Designing a Nanobody Against Holo-[Acyl-Carrier-Protein] Synthase

How can a nanobody grip a largely helical surface where greasy side chains lie among charged and polar ones? This site on bacterial holo-[acyl-carrier-protein] synthase asks a binder to cover the former while accommodating the latter. All structures and binding changes here come from computation, with nothing measured in the lab.

Target sequence: MKIFLGNDICEIERIGEVFSKYGKKFLTRTFTELEIKYCLSNPNLTAQRLAVRFAVKEAVSKALGVGINKLGWDKGINWKDVEVVRGDNGAVKTRLFNKAKAFEEKLGINEWAVSVSHSRTDALATVIGYSSFPS

Starting nanobody: QVQLVESGGGLVQPGGSLRLSCAASRSLSSDSVMGWYRQAPGKERESVASHFPGGYINYADSVKGRFTISRDNAKNTVYLQMNSLKPEDTAVYYCTTGNFLTREHSWGQGTQVTVSS

This is the structural model for those sequences.
Amino acid sequence: MKIFLGNDICEIERIGEVFSKYGKKFLTRTFTELEIKYCLSNPNLTAQRLAVRFAVKEAVSKALGVGINKLGWDKGINWKDVEVVRGDNGAVKTRLFNKAKAFEEKLGINEWAVSVSHSRTDALATVIGYSSFPS
Amino acid sequence: QVQLVESGGGLVQPGGSLRLSCAASRSLSSDSVMGWYRQAPGKERESVASHFPGGYINYADSVKGRFTISRDNAKNTVYLQMNSLKPEDTAVYYCTTGNFLTREHSWGQGTQVTVSS
């Protein structure tokens, strides 16, 4: 079985600072509406929840072997092409769209394993893309 | 440590309105998140409305369109205007504030809101 691994560490305070400075602009460029709704539903955990999702998006881009698009680079994926959702048993899952979906299909990935953790200061995400079934 | 004092709670009939106030003991920075939580008997505490840095406002689905959070920095006060009140809005309402960057949070003592015919 071929696997595609990515990980990322995201500083929670940095995410909080970016959100404090740019507000709605940061949220709507980086996160889907479902992600925003969940992260902001508990204001005490908002920065942590945003940092976890940011780290998952970065980790997925690394697993796909590409970067996230920004000024001067458009051959990767966009932030909102990766959506973090809650799965059964409270596990974190991910859904891919648009450019991220195209890379996923090109690599033959049909399943994602996602694990997240955090300290007081940092969020960690690890993702593994793989094929769990012949098609 | 910031001290928070809620006021404006009380008994009101369904369809009525109340305005909650929360006065902070000192000036709050623009990086502060201010909010309201509520806890009904036998239920978990839930976020009702939050005023984030940069002016972003979030409401619980159950109160969207009926409640309005606002902030008066000159008075170090946050308000919750509650309209079209329903019996299910009955709870103790808590004001909270936190420094979004340090994630330090303070809680008020709570004010009772009762919606009953």
């Amino acid at each position: 079985m071929k696997i595609f691994l990515g990980n990322d560490i995201c500083e929670i305070e940095r995410i909080g600072e970016v959100f404090s400075k740019y507000g709605k602009k940061f949220l709507t460029r980086t996160f889907t509406e479902l992600e925003i709704k969940y992260c902001l539903s508990n204001p005490n955990l908002t920065a942590q929840r945003l940092a976890v999702r940011f780290a998952v998006k970065e980790a997925v881009s690394k697993a796909l072997g590409v970067g996230i698009n920004k000024l001067g680079w458009d051959k990767g994926i966009n932030w909102k092409d990766v959506e973090v959702v809650r799965g059964d048993n409270g596990a974190v899952k991910t859904r891919l769209f648009n450019k991220a979906k195209a890379f996923e299909e090109k690599l033959g990935i049909n399943e994602w394993a996602v694990s997240v953790s955090h300290s007081r200061t940092d969020a960690l995400a690890t993702v593994i893309g793989y094929s769990s079934f012949p098609s | 440590q910031v001290q928070l004092v809620e006021s404006g709670g009380g008994l009101v009939q369904p369809g009525g309105s109340l305005r909650l106030s929360c006065a902070a003991s000192r000036s709050l920075s623009s990086d502060s998140v201010m909010g309201w939580y509520r806890q009904a008997p036998g239920k978990e505490r839930e976020s009702v409305a939050s005023h984030f840095p940069g002016g972003y406002i979030n409401y619980a689905d159950s109160v969207k369109g009926r409640f309005t959070i606002s902030r008066d920095n000159a008075k170090n006060t946050v308000y919750l205007q509650m309209n079209s009140l329903k019996p299910e809005d009955t709870a103790v309402y808590y004001c909270t504030t936190g420094n979004f960057l340090t994630r330090e949070h303070s809680w008020g003592q709570g004010t009772q809101v009762t919606v009953s015919s």

Numbering is sequential along each chain. At the start, binder F52, Y56 and F100 surround target F19, binder Y37 hydrogen-bonds to target N42, and binder D61 forms a salt bridge with target K37. Each trial mutates the parent, the best binder so far.

Trial 1. Problem: Would G98→V in CDR3 be a predicted gain or loss for binding? Solution: Neither. Glycine makes no steady contact, whereas valine rests against target N44. Binder D31 gains a hydrogen bond to target S20, but binder S50 and H105 lose packing, so the changes may cancel. The parent stays.

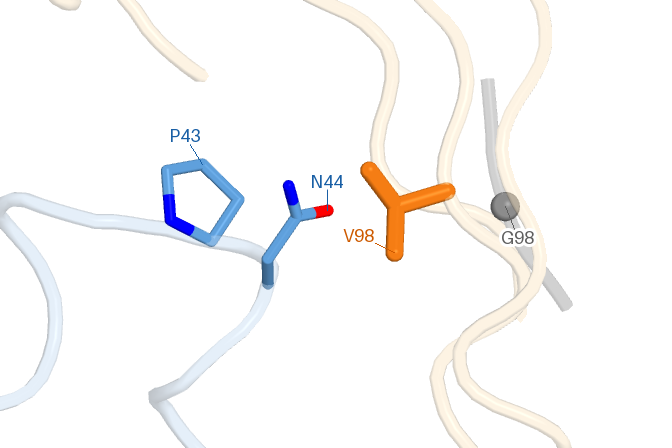
G98→V beside target P43 and N44, with the old side chain gray, the new one orange and target residues blue. Only one of the repeated predictions is pictured each time, with dashes for its possible hydrogen bonds; some don't hold up in repeat predictions, and the text doesn't count them.

Trial 2. Problem: Should F52→P/Y56→D/F100→L be carried forward? Solution: No; it seems to undermine predicted binding severely. The parent's three rings, in CDR2 and CDR3, cover target F19, L27, L40 and T46. The variant has no reliable placement, so we can only infer that too much hydrophobic cover disappears at once.

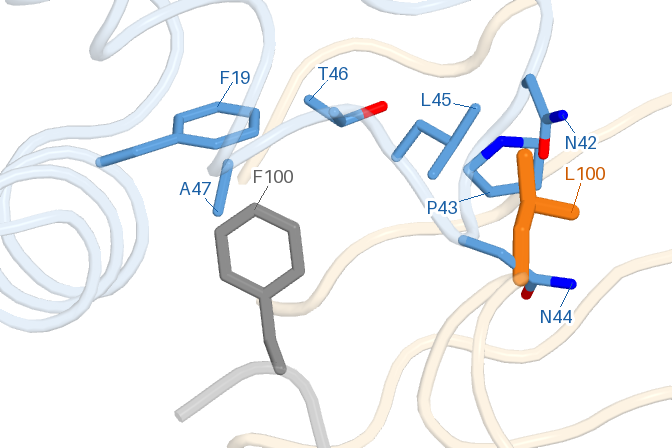
F100→L overlaid on the parent's pose, near target F19, T46 and A47.

Trial 3. Problem: How would you describe the predicted impact of F52→M/P53→L/R103→T? Solution: Strongly negative, most likely, so the parent remains. In the parent, F52 lies against target F19, L40, P43 and T46, P53 touches target S20, and R103 hydrogen-bonds to the backbone of target R120. The variant cannot be positioned confidently, and no single mutation can be blamed.

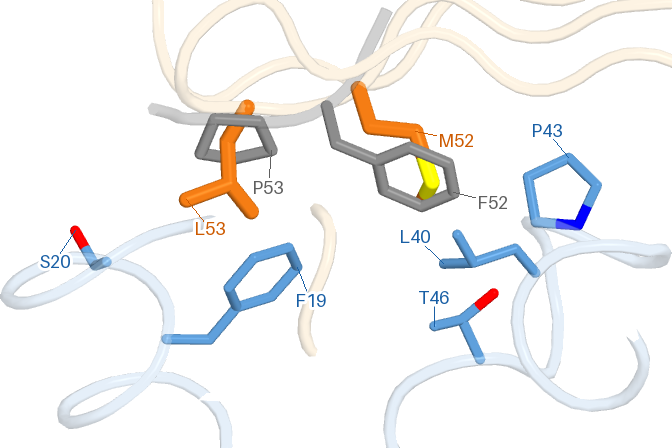
F52→M/P53→L near target F19, S20, L40 and P43.

Trial 4. Problem: Does F52→Y/N58→Y/G98→V retain, exceed or fall short of the parent's predicted binding? Solution: It exceeds it and becomes the parent. Y52 keeps the phenylalanine's packing and adds hydrogen bonds to target T46 and the backbone of target L40, plausibly through its hydroxyl. Y58 gives up asparagine's bond to that backbone but covers target L40 and S41, while V98 meets target P43 and N44. Since valine alone changes little, the tyrosines probably matter, though their shares are unknown.

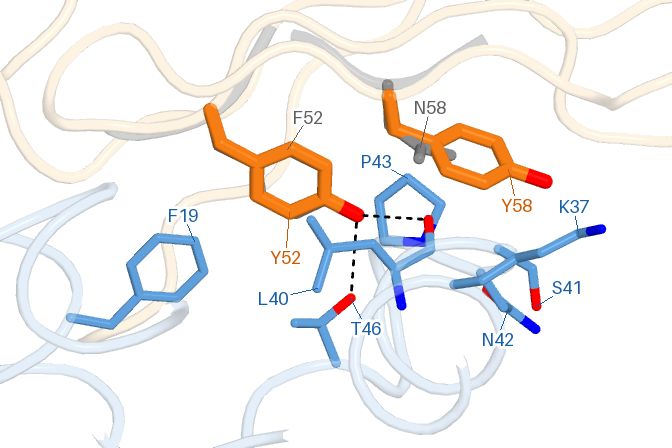
F52→Y/N58→Y with target F19, L40, S41, P43 and T46.

Trial 5. Problem: Does Y56→L/R103→D make the modelled binder stickier? Solution: No, less sticky, and both are discarded. Leucine keeps target L40 and reaches target F19, but abandons the tyrosine's contacts with target K24, L27 and I36. D103 replaces a bond to the backbone of target R120 with a salt bridge to that residue. An exposed charge pair competes with water and may not repay what is lost.

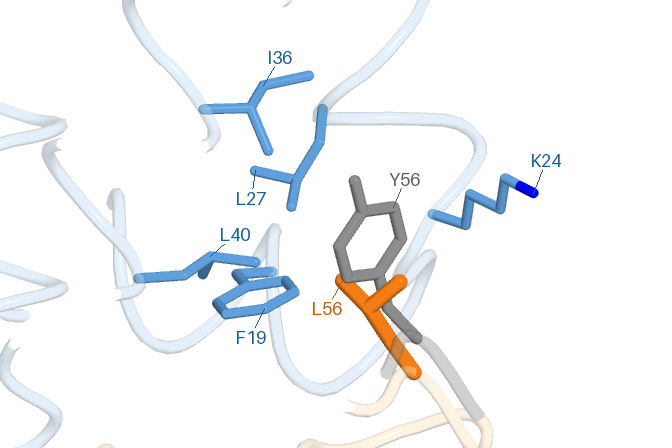
Y56→L among target F19, K24, L27, I36 and L40.

Trial 6. Problem: Does V33→P/L101→W/R103→S cost anything in predicted binding? Solution: Yes, a great deal, so we keep the parent. In CDR1, proline loses valine's contact with target P43. Residue 101 shifts from target G16 and E17 to E13 and E17, and the short S103 only grazes target R120, losing the backbone bond. Both CDR1 and CDR3 may loosen their hold.

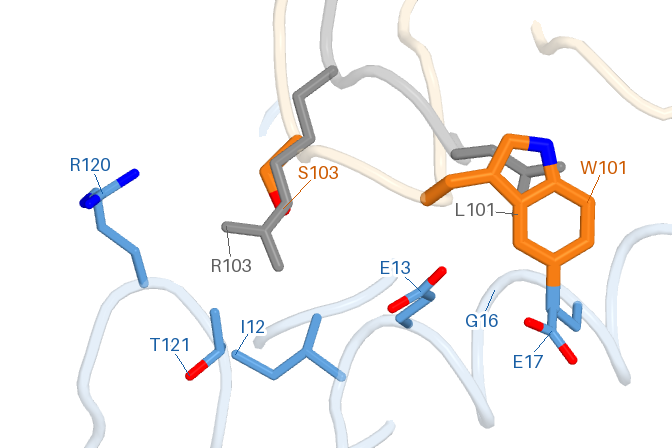
L101→W/R103→S near target E13, E17 and R120.

Trial 7. Problem: Would S50→G/P53→F/Y56→N, all in CDR2, be a predicted gain or loss? Solution: A large loss, and none is kept. Glycine loses a faint contact with target P43, while F53 adds target F19 to the existing S20 contact. Polar N56 retains only target K24, leaving target L27, I36 and L40. Uncovering that greasy patch could be costly, as could a more flexible loop.

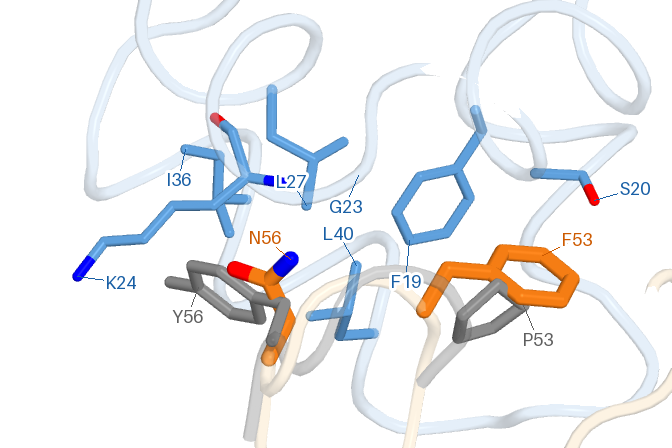
Y56→N/P53→F near target F19, S20, K24 and L27.

Trial 8. Problem: Should Y52→D/F100→L go forward? Solution: No; predicted binding appears to fall sharply. D52 touches only target F19, losing the tyrosine's other packing and both hydrogen bonds. L100 keeps target F19 and T46 but leaves G16. A short, charged side chain in hydrophobic surroundings is the likelier culprit.

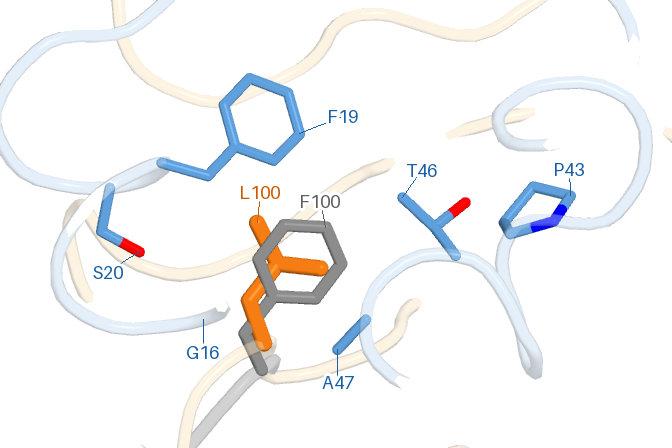
F100→L near target G16, F19 and T46.

Trial 9. Problem: What is the predicted impact of F100→L alone? Solution: Positive, most likely, giving a new parent. Leucine again holds target F19 and T46 without G16, while binder L101 gains target E13 and binder R103 gains target I12. The smaller side chain may let CDR3 settle closer. This result also points to D52 as the trouble in trial 8.

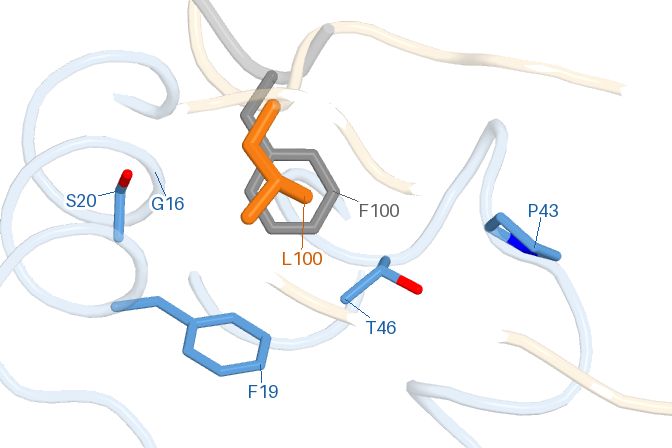
F100→L with target G16, F19, P43 and T46.

Trial 10. Problem: Does G54→Q/L101→V match, exceed or fall short of the parent's computed binding? Solution: It exceeds it, and both mutations enter the parent. Where glycine has no lasting contact, Q54 hydrogen-bonds to the backbone of target S20 and lies against target K21 and G23. V101 keeps target E13 and E17 but releases G16. The glutamine's new contacts offer a plausible explanation, although neither mutation is tested alone.

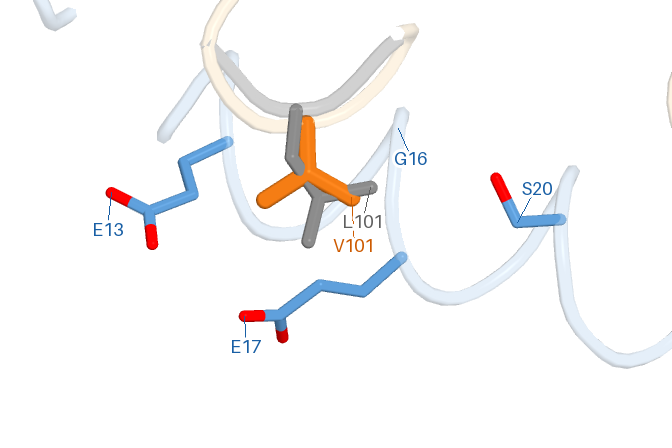
L101→V beside target E13, G16 and E17.

Trial 11. Problem: Is Y56→F/Y58→W predicted to make the binder stickier? Solution: No, about equally sticky, so the parent stands. F56 preserves the tyrosine's contacts with target K24, L27, I36 and L40, suggesting that the hydroxyl is dispensable. W58 still covers target L40 and S41 and adds a hydrogen bond to the backbone of target K37, without evident net benefit.

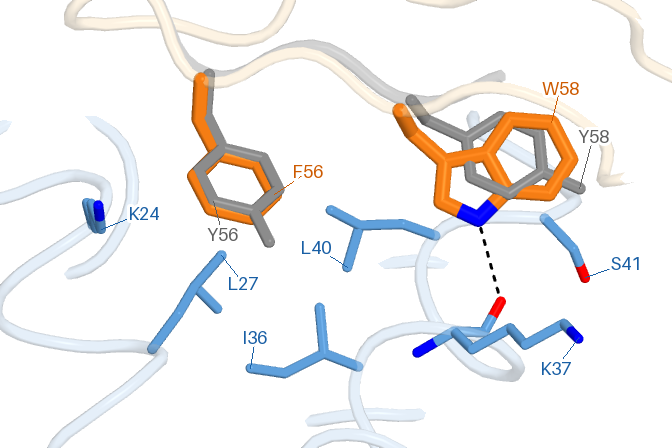
Y56→F/Y58→W near target L27, I36, K37, L40 and S41.

Trial 12. Problem: Does Y52→N/V98→Y/R103→K cost us any predicted binding? Solution: Yes, the loss is large, and the variant is dropped. It replaces the central ring, enlarges the residue against target P43, and changes the arginine that touches target I12, A47 and R120. With no dependable pose, its contacts cannot tell us which change matters most.

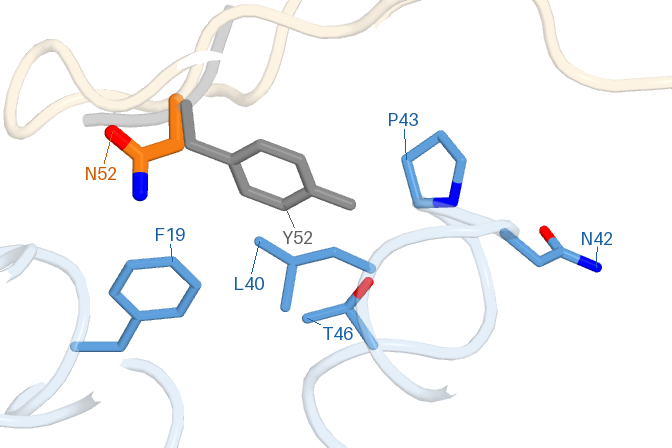
Y52→N superimposed on the parent's pose, near target F19, L40, P43 and T46.

Trial 13. Problem: Would V33→Y/Y58→V/V101→H bring a computed gain or loss in binding? Solution: A heavy loss, leaving the parent in place. Y33 presses on target P43, which valine only brushes. V58 scarcely reaches target L40 and loses S41, while H101 keeps target E17 but not E13. Binder Y52 loses target P43 and its bond to T46, and binder Y37 loses its bond to target N42, so the new ring may displace its neighbours.

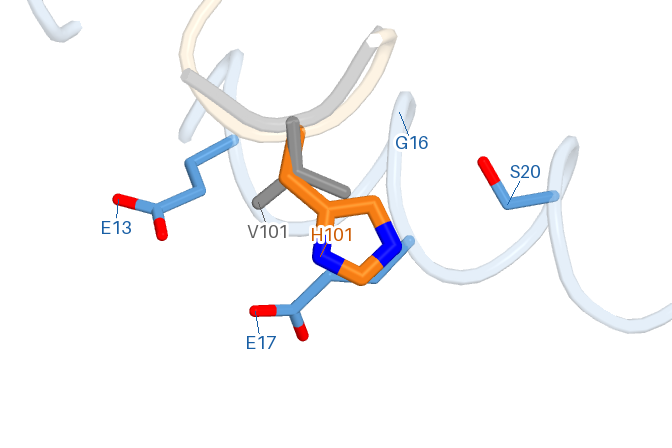
V101→H beside target E13 and E17.

Trial 14. Problem: Should Y56→V/V101→A be adopted? Solution: It is optional, since predicted binding seems unaffected, and the parent is retained. V56 keeps target K24 and L27, exchanging I36 and L40 for F19 and G23. A101 merely skims target E13 and E17, which valine packs against. Apparently neither position needs bulk in this pairing.

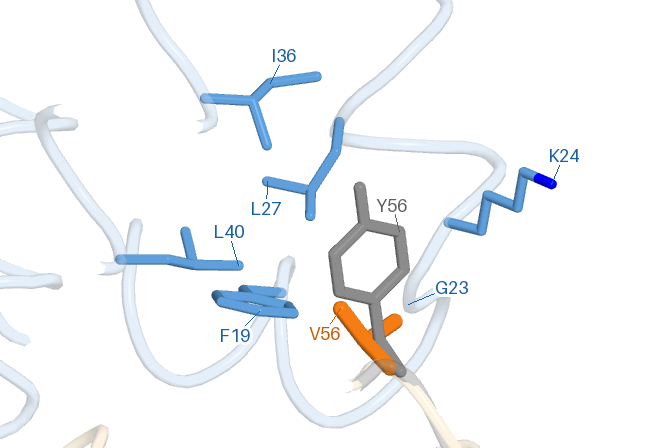
Y56→V among target F19, G23, K24 and L27.

Trial 15. Problem: How does Q54→Y affect predicted binding? Solution: Negatively, most likely, so glutamine stays. Tyrosine lies against target S20 and K21 but loses the backbone hydrogen bond to S20 and the contact with target G23. A flexible amide seems to suit this polar edge better than a ring.

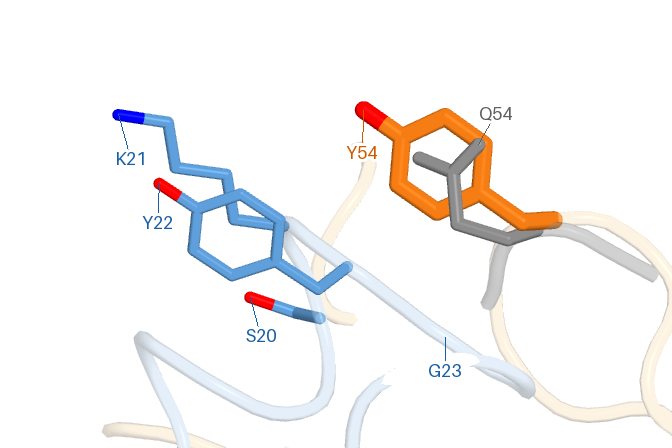
Q54→Y beside target S20, K21 and G23.

Trial 16. Problem: Does V33→W retain, exceed or fall short of the parent's modelled binding? Solution: It falls far short and is discarded. Tryptophan turns a light touch on target P43 into firm contact, yet binder Y52 and L100 stop packing against target T46, and binder Q54 loses its bond to target S20. The bulky ring probably props the interface open, echoing trial 13.

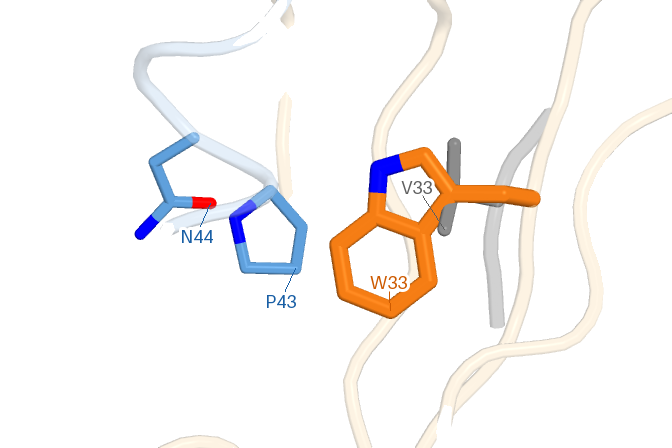
V33→W near target P43 and N44.

The best design comes from trial 10. It carries F52→Y/G54→Q/N58→Y/G98→V/F100→L/L101→V and has a confidently modelled interface, with far better predicted binding than the start.

Final nanobody: QVQLVESGGGLVQPGGSLRLSCAASRSLSSDSVMGWYRQAPGKERESVASHYPQGYIYYADSVKGRFTISRDNAKNTVYLQMNSLKPEDTAVYYCTTVNLVTREHSWGQGTQVTVSS

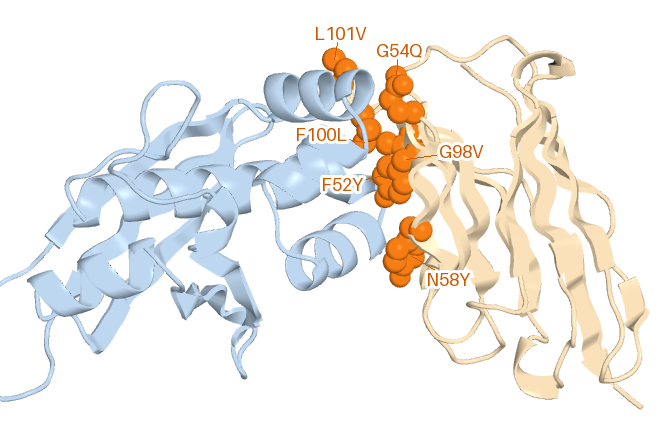
The final complex, with the target pale blue, the binder pale orange and side chains that differ from the start as orange spheres.

What does this target want? The predictions favor close hydrophobic cover of target F19, L40, P43 and T46, supported by hydrogen bonds to the target's backbone. On the binder, that means tyrosine at 52, leucine over phenylalanine at 100, an aromatic ring at 58, and glutamine at 54 to reach target S20. Position 56 accepts tyrosine, phenylalanine or valine in the combinations tried, all touching target K24 and L27, and a small side chain appears sufficient at 101.

The predictions argue against bulky rings at binder position 33 and against trading the hydrogen bond at 54 for packing. They also favor keeping a ring at 52, a hydrophobic residue at 56 and arginine at 103, although the evidence for these comes only from combined mutations.